The target was peptidase inhibitor family I36, from Streptomyces.

Target sequence: MRSARTLARTVCATAVLGTTVALGTGPVSAAPATTTASCAYPYVCIQRLSDGVIIGRFQDVTSGYQDLPSRPSNVNIINTRHDDVAYIRYGNGSKVCVAPDSTFYIKDYVLTGIRISSSATCS

Starting minibinder sequence: LFELLQEIAQVQQRLAAKQAVFRQFNARPNKAYIDDKNGKYGKNGKGKKQKRYARNKKEIKREMREEIREIQRELRRLQRRLRRLLA

This is the structural model for those sequences.
């Protein structure tokens, strides 16, 4: 009985696939930002807001901050980990804790460091 | 003409990228906490510092939509220019 309803879902999935296939995999145009692929587990990603490019990916738990020498700004932080927080250090010394399975939108701040902690909570 | 077609393709790519960022932002909760060592925010006695960076997800989505709309307007302008050249 439930099979009839799942058939409708299958049809919708086909339409979605057709859309993605039709997109800019064309050889002539610059490939659509393929580096804008979603951030996958177990990474913490820094995604540039202007074009969606992942400009940093981190998966190691560390005791200290990893420096961000490019000093990015206007980014989305994507924490795909389930049990680890990600700390972000700003240029003014302030820190932000991004919870597991969370995203954090940063605008108008310069980032100078990132650190993945084994702590599962920000507090 | 050739330059105009290149501009349109670049704007289309930028639009798609911004829409992807918007989708990724919507896919996860927006839980983050600020630890400002200067303590400027919420220094009201028992009121500890703010436990969360409290930008409302709704407000952020509005900003993203405004950026997307701006790109869409730019695209429409370029497409109108193309139609005039091809007439």
């Amino acid at each position: 009985m439930r099979s009839a309803r799942t058939l409708a879902r299958t049809v919708c999935a086909t339409a979605v696939l057709g859309t993605t296939v039709a997109l800019g995999t064309g050889p002539v145009s610059a490939a659509p930002a393929t580096t804008t692929a979603s951030c996958a587990y177990p990474y913490v990603c820094i995604q540039r807001l202007s074009d969606g490019v992942i400009i940093g990916r981190f998966q190691d738990v560390t005791s200290g901050y990893q420096d961000l020498p490019s000093r990015p700004s206007n980014v989305n932080i994507i924490n795909t980990r389930h049990d680890d927080v990600a700390y972000i250090r700003y240029g003014n010394g302030s820190k932000v804790c991004v919870a597991p399975d969370s995203t954090f939108y940063i605008k108008d701040y310069v980032l100078t460091g990132i650190r993945i902690s084994s702590s599962a909570t920000c507090s | 003409l050739f330059e105009l077609l290149q501009e349109i393709a670049q704007v289309q790519q930028r639009l798609a990228a911004k829409q992807a960022v918007f989708r990724q932002f919507n896919a996860r909760p927006n839980k983050a906490y600020i630890d400002d060592k200067n303590g400027k925010y919420g220094k009201n006695g028992k009121g500890k510092k703010q436990k969360r960076y409290a930008r409302n997800k709704k407000e952020i989505k509005r900003e993203m939509r405004e950026e997307i709309r701006e790109i869409q307007r730019e695209l429409r302008r370029l497409q109108r220019r193309l139609r005039r050249l091809l007439a």

Every structure and binding outcome here was computed, with designs judged on their predicted interfaces and nothing measured.

## Round 1: Asp36

With tryptophan in place of the binder's Asp36, predicted affinity decreased sharply, and the starting design stayed. This loop aspartate had only grazed the target's Ser94. The variant could not be placed reliably on the target, and so light a contact does not explain the loss.

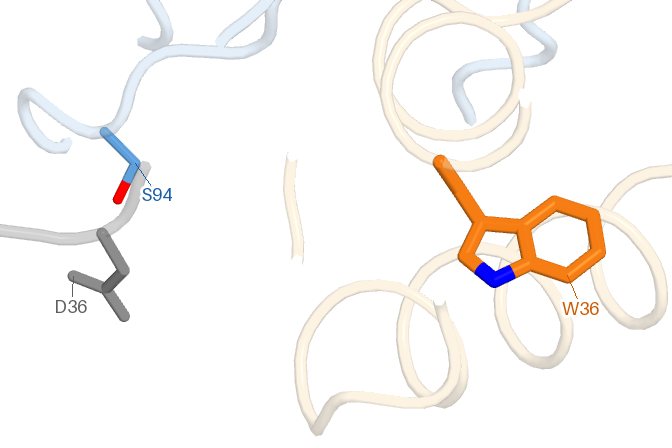
Tryptophan in place of Asp36, overlaid on the earlier pose near target Ser94, with the old side chain gray, the new one orange and target residues blue. Throughout, dashed lines are the polar contacts of just the one model drawn; the text counts only contacts that most of the models share.

## Round 2: Asn30

Glutamine in place of the binder's Asn30 increased predicted affinity and was carried forward. The loop asparagine had only brushed target Thr103, Phe104 and Tyr105. Glutamine packed against the first two and hydrogen-bonded to the backbone of Tyr105, probably because its extra methylene brought the amide within reach. Binder Lys31 also gained a backbone hydrogen bond with target Thr103, while binder Lys18 lost its packing against target Ser50.

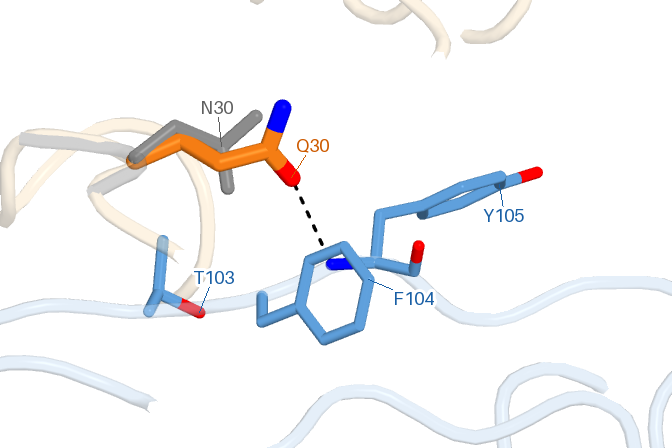
Glutamine in place of Asn30, beside target Thr103, Phe104 and Tyr105.

## Round 3: Pro29

Glycine in place of the binder's Pro29 greatly decreased predicted affinity and was dropped. The proline had formed a backbone hydrogen bond with target Thr103, whereas the variant had no dependable bound model. Glycine can make the same bond, so proline's rigidity may have been what held this loop in position.

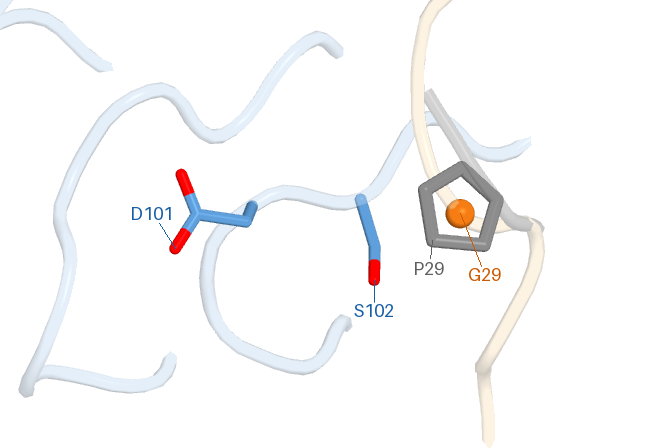
Glycine in place of Pro29, near target Asp101 and Ser102.

## Round 4: Ala32

Aspartate in place of the binder's Ala32 brought a large decrease in predicted affinity, so alanine stayed. From the binder's strand, its methyl group had rested against target Val98 and Phe104. No convincing complex emerged with aspartate, which was plausibly both too large and too polar for this hydrophobic spot.

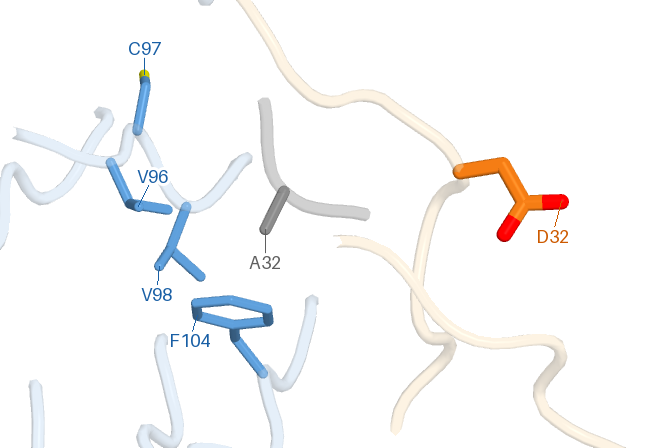
Aspartate in place of Ala32, overlaid on the earlier pose near target Val98 and Phe104.

## Round 5: Ala17

With tyrosine in place of the binder's Ala17, predicted affinity decreased steeply, and the replacement was discarded. The alanine, in the first helix, had sat against target Asp51. The variant's placement was uncertain, but an aromatic ring may not fit so close to that target loop.

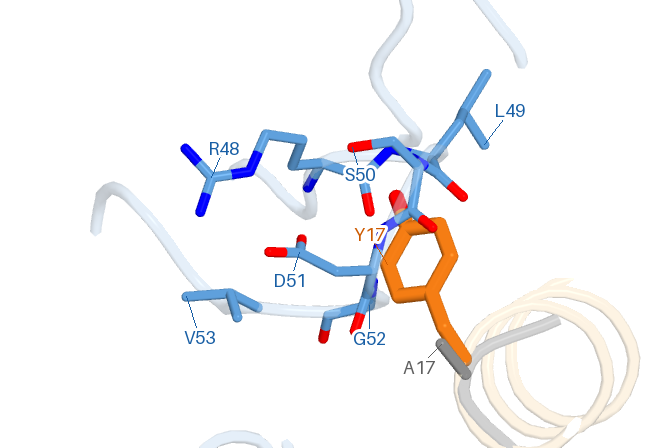
Tyrosine in place of Ala17, overlaid on the earlier pose near target Ser50, Asp51 and Gly52.

## Round 6: Arg28

Phenylalanine in place of the binder's Arg28 decreased predicted affinity and was not kept. Both side chains reached from the loop to target Ile78, Thr80, Asp101, Ser102 and Thr103. The likely difference was charge, since arginine complements Asp101 and had formed a salt bridge with it in the starting design. Binder Phe25 also lost contact with target Thr103, and binder Gln30 lost its hydrogen bond to target Tyr105.

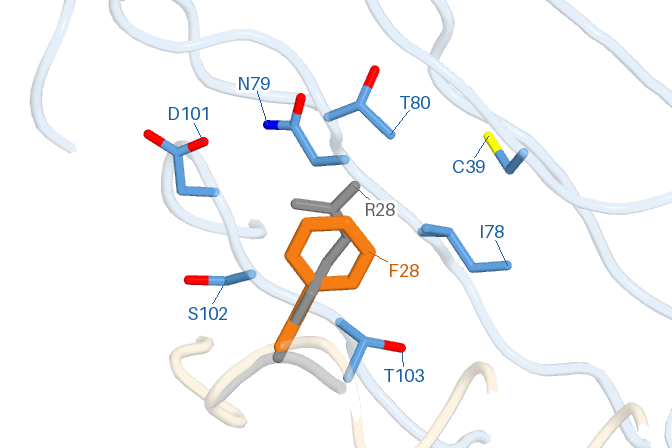
Phenylalanine in place of Arg28, among target Ile78, Thr80, Asp101 and Thr103.

## Round 7: Gln24

With arginine in place of the binder's Gln24, predicted affinity decreased greatly, so glutamine remained. It had packed from the first helix against target Ile78. The variant yielded no trustworthy arrangement, perhaps because a longer, charged side chain was hard to accommodate there.

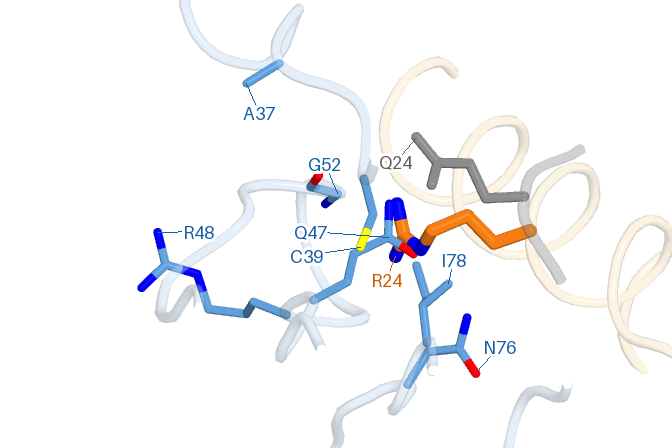
Arginine in place of Gln24, overlaid on the earlier pose near target Cys39, Gln47 and Ile78.

## Round 8: Ala20

Asparagine in place of the binder's Ala20 increased predicted affinity, giving a new best design so far. Alanine had made no lasting contact from the first helix. Asparagine hydrogen-bonded to target Gln47 and to the backbone of target Thr35 and Ala37, suggesting that a short amide, both donor and acceptor, suited this polar patch. Binder Gln24 gained a hydrogen bond to the target's Cys39 backbone, while binder Lys31 lost its bond with target Thr103.

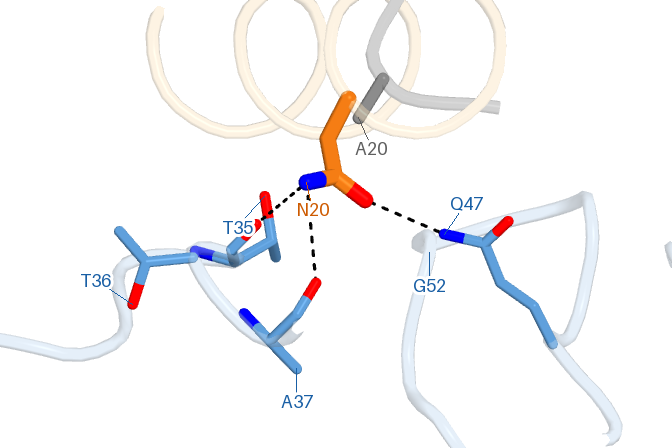
Asparagine in place of Ala20, beside target Thr35, Ala37 and Gln47.

## Round 9: Gln12, Asn20, Ala32 and Tyr33

The binder received tryptophan in place of Gln12, leucine in place of both Asn20 and Ala32, and valine in place of Tyr33. Predicted affinity decreased sharply, and none was kept.

Gln12, in the first helix, had lacked a steady contact, while Tyr33 had paired with the target's Cys97 backbone and touched its Cys122. Leucine cannot make Asn20's side-chain hydrogen bonds and might crowd Ala32's site. With no reliable complex, however, no single replacement could be blamed.

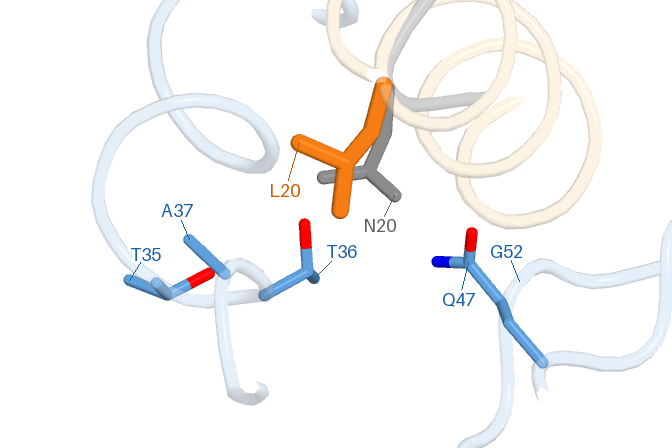
Leucine in place of Asn20, near target Thr35, Ala37 and Gln47.

## Round 10: Ile34

Valine in place of the binder's Ile34 decreased predicted affinity, leaving the best design so far unchanged. On the strand, isoleucine had only skimmed target Lys95 and Val96, whereas valine packed against Val96. These contacts do not explain the decrease.

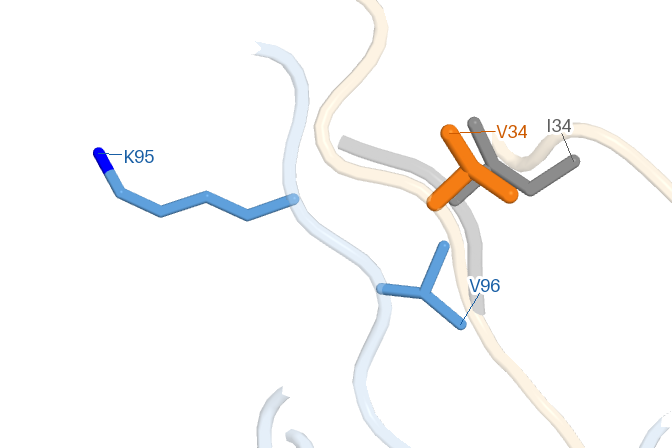
Valine in place of Ile34, beside target Lys95 and Val96.

## Round 11: Lys18, Ile34, Asp35 and Ala54

The binder received glutamine in place of Lys18, valine in place of Ile34, tryptophan in place of Asp35 and phenylalanine in place of Ala54. Predicted affinity increased, and all were carried forward.

In the first helix, Gln18 kept lysine's hydrogen bond to the target's Leu49 backbone and added one to that of Ser50. On the strand, Val34 packed against target Val96 and Phe104, while Trp35 retained the backbone pairing with target Lys95 and lay against Lys95 and Cys97. In a loop, Phe54 touched target Phe104, as alanine had. Elsewhere, binder Lys37 reached target Gly93, and binder Tyr53 gained packing with target Tyr90 and a hydrogen bond to Asn92.

Fuller nonpolar coverage of the target's strands may have helped, but no replacement can take the credit alone. Valine by itself had been unfavorable.

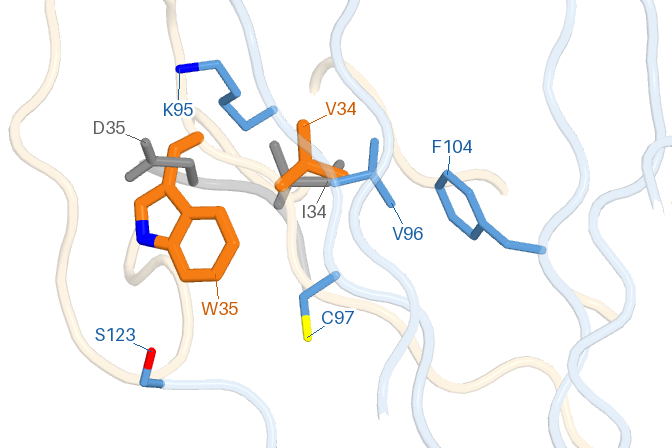
Tryptophan in place of Asp35 and valine in place of Ile34, with target Lys95, Val96, Cys97 and Phe104.

## Round 12: Arg55

Tyrosine in place of the binder's Arg55 caused a large decrease in predicted affinity and was dropped. The loop arginine had scarcely reached target Tyr105, while tyrosine packed against it and Phe104. Other packing appeared too, but binder Gln24 lost its hydrogen bond to target Cys39, and binder Phe25 and Tyr53 lost contact with target Thr103 and Tyr90, respectively. Accommodating the ring may have unsettled the wider interface.

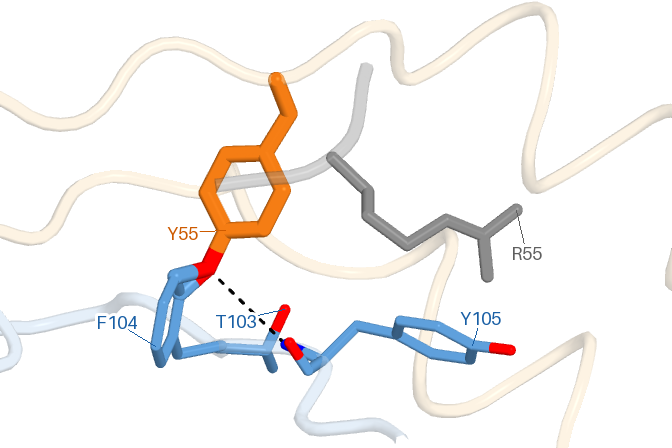
Tyrosine in place of Arg55 near target Phe104 and Tyr105, with the old binder overlaid on the new pose.

## Round 13: Tyr33

Arginine in place of the binder's Tyr33 left predicted affinity essentially unchanged, and tyrosine stayed. Both residues paired with the target's Cys97 backbone and packed against its Cys122. This strand position seemed to depend more on its backbone than on an aromatic ring.

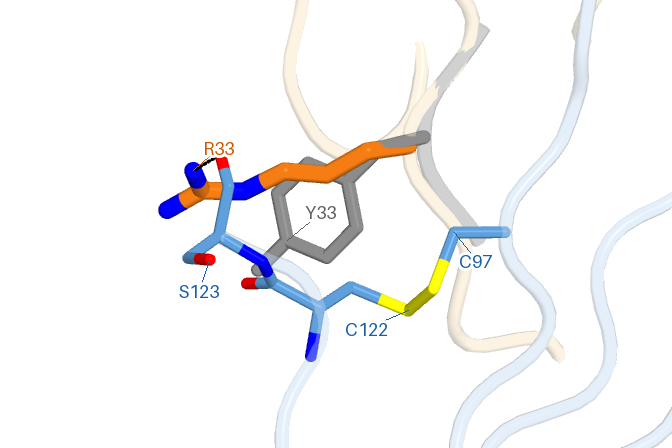
Arginine in place of Tyr33, beside target Cys97 and Cys122.

## Round 14: Gln30, Tyr33, Trp35 and Ile60

The binder received asparagine in place of Gln30, glutamine in place of Tyr33, glutamate in place of Trp35 and valine in place of Ile60. Predicted affinity held about level, and the set was not adopted.

Asn30 gave up glutamine's packing and hydrogen bond. Gln33 and Glu35 preserved the strand pairing, though Glu35 lacked tryptophan's contact with target Cys97. In the third helix, Val60 still touched target Tyr105. Binder Val34 and Lys37 lost some packing, while binder Tyr41 reached target Tyr87 and Val96, and binder Arg28 regained target Thr103. Gains and losses may have cancelled.

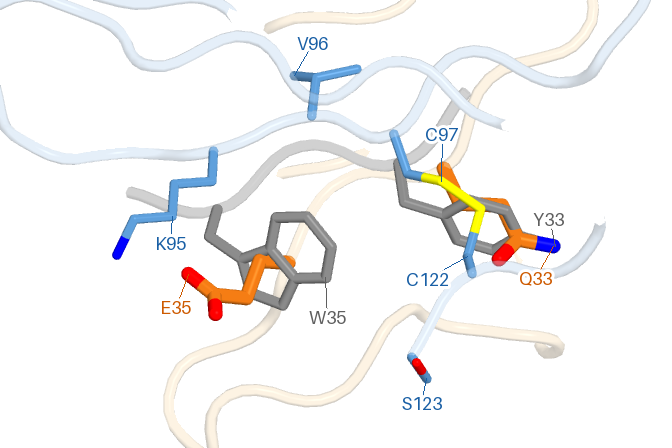
Glutamine in place of Tyr33 and glutamate in place of Trp35, with target Lys95, Cys97 and Cys122.

## Round 15: Ala32

With histidine in place of the binder's Ala32, predicted affinity decreased heavily, and alanine was retained. Histidine kept the contact with target Phe104 but lost Val98. Binder Val34 also came away from target Phe104, and binder Tyr53 lost its hydrogen bond to target Asn92. Like the aspartate result, this suggested room for little more than a methyl group.

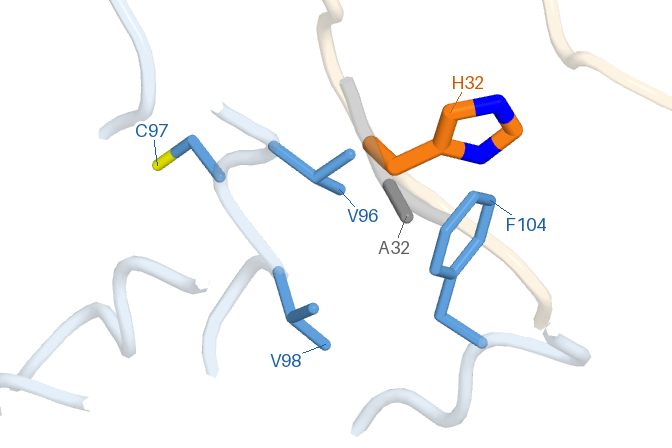
Histidine in place of Ala32, near target Val98 and Phe104.

## Round 16: Tyr53

Glycine in place of the binder's Tyr53 decreased predicted affinity and was not kept. From the second helix, tyrosine had packed against target Tyr90, Ser94 and Tyr109 and hydrogen-bonded to Asn92 and Ser94. Glycine made no persistent contact, a loss that apparently outweighed new packing between binder Trp35 and target Val96.

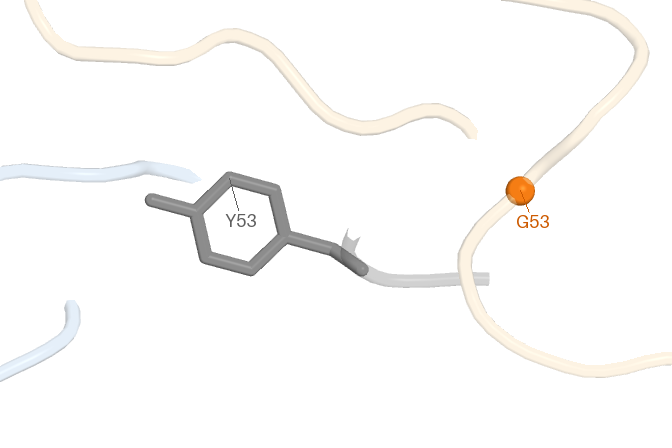
Glycine in place of Tyr53, with the old binder overlaid on the new pose.

## What the predictions favor

The best design overall came from round 11 and had far higher predicted affinity than the start. It carried Gln18, Asn20, Gln30, Val34, Trp35 and Phe54, and its interface was modelled with confidence.

Final sequence: LFELLQEIAQVQQRLAAQQNVFRQFNARPQKAYVWDKNGKYGKNGKGKKQKRYFRNKKEIKREMREEIREIQRELRRLQRRLRRLLA

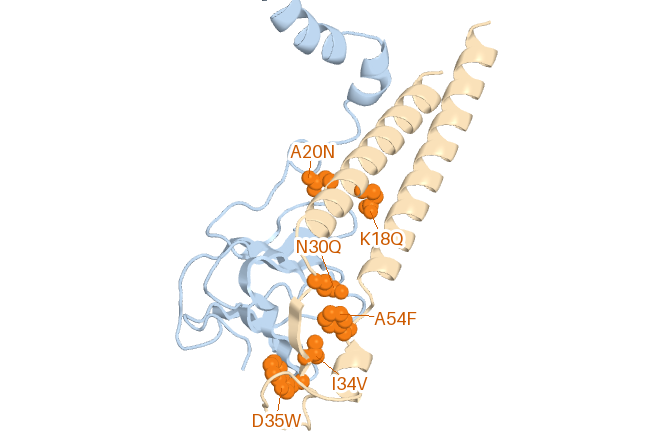
The final complex, with the target pale blue, the binder pale orange and side chains that differ from the start as orange spheres.

The predictions favor a binder strand, positions 31 to 35, paired backbone to backbone with target Lys95, Cys97 and Ala99. Position 32 should stay tiny and nonpolar, while 33 and 35 appear more tolerant. In the preceding loop, they favor arginine at 28 near target Asp101, proline at 29 and glutamine at 30.

On the binder's first helix, they favor a small residue at 17 and neutral amides at 20 and 24 that can bond to exposed target backbone. Binder Tyr53 supplies both aromatic packing and hydrogen bonds, and hydrophobic binder residues at 25, 60 and 64 cover target Tyr105.

The binder changes to avoid are bulk at 17 or 32, arginine at 24, phenylalanine at 28, glycine at 29 or 53, tryptophan at 36 and tyrosine at 55.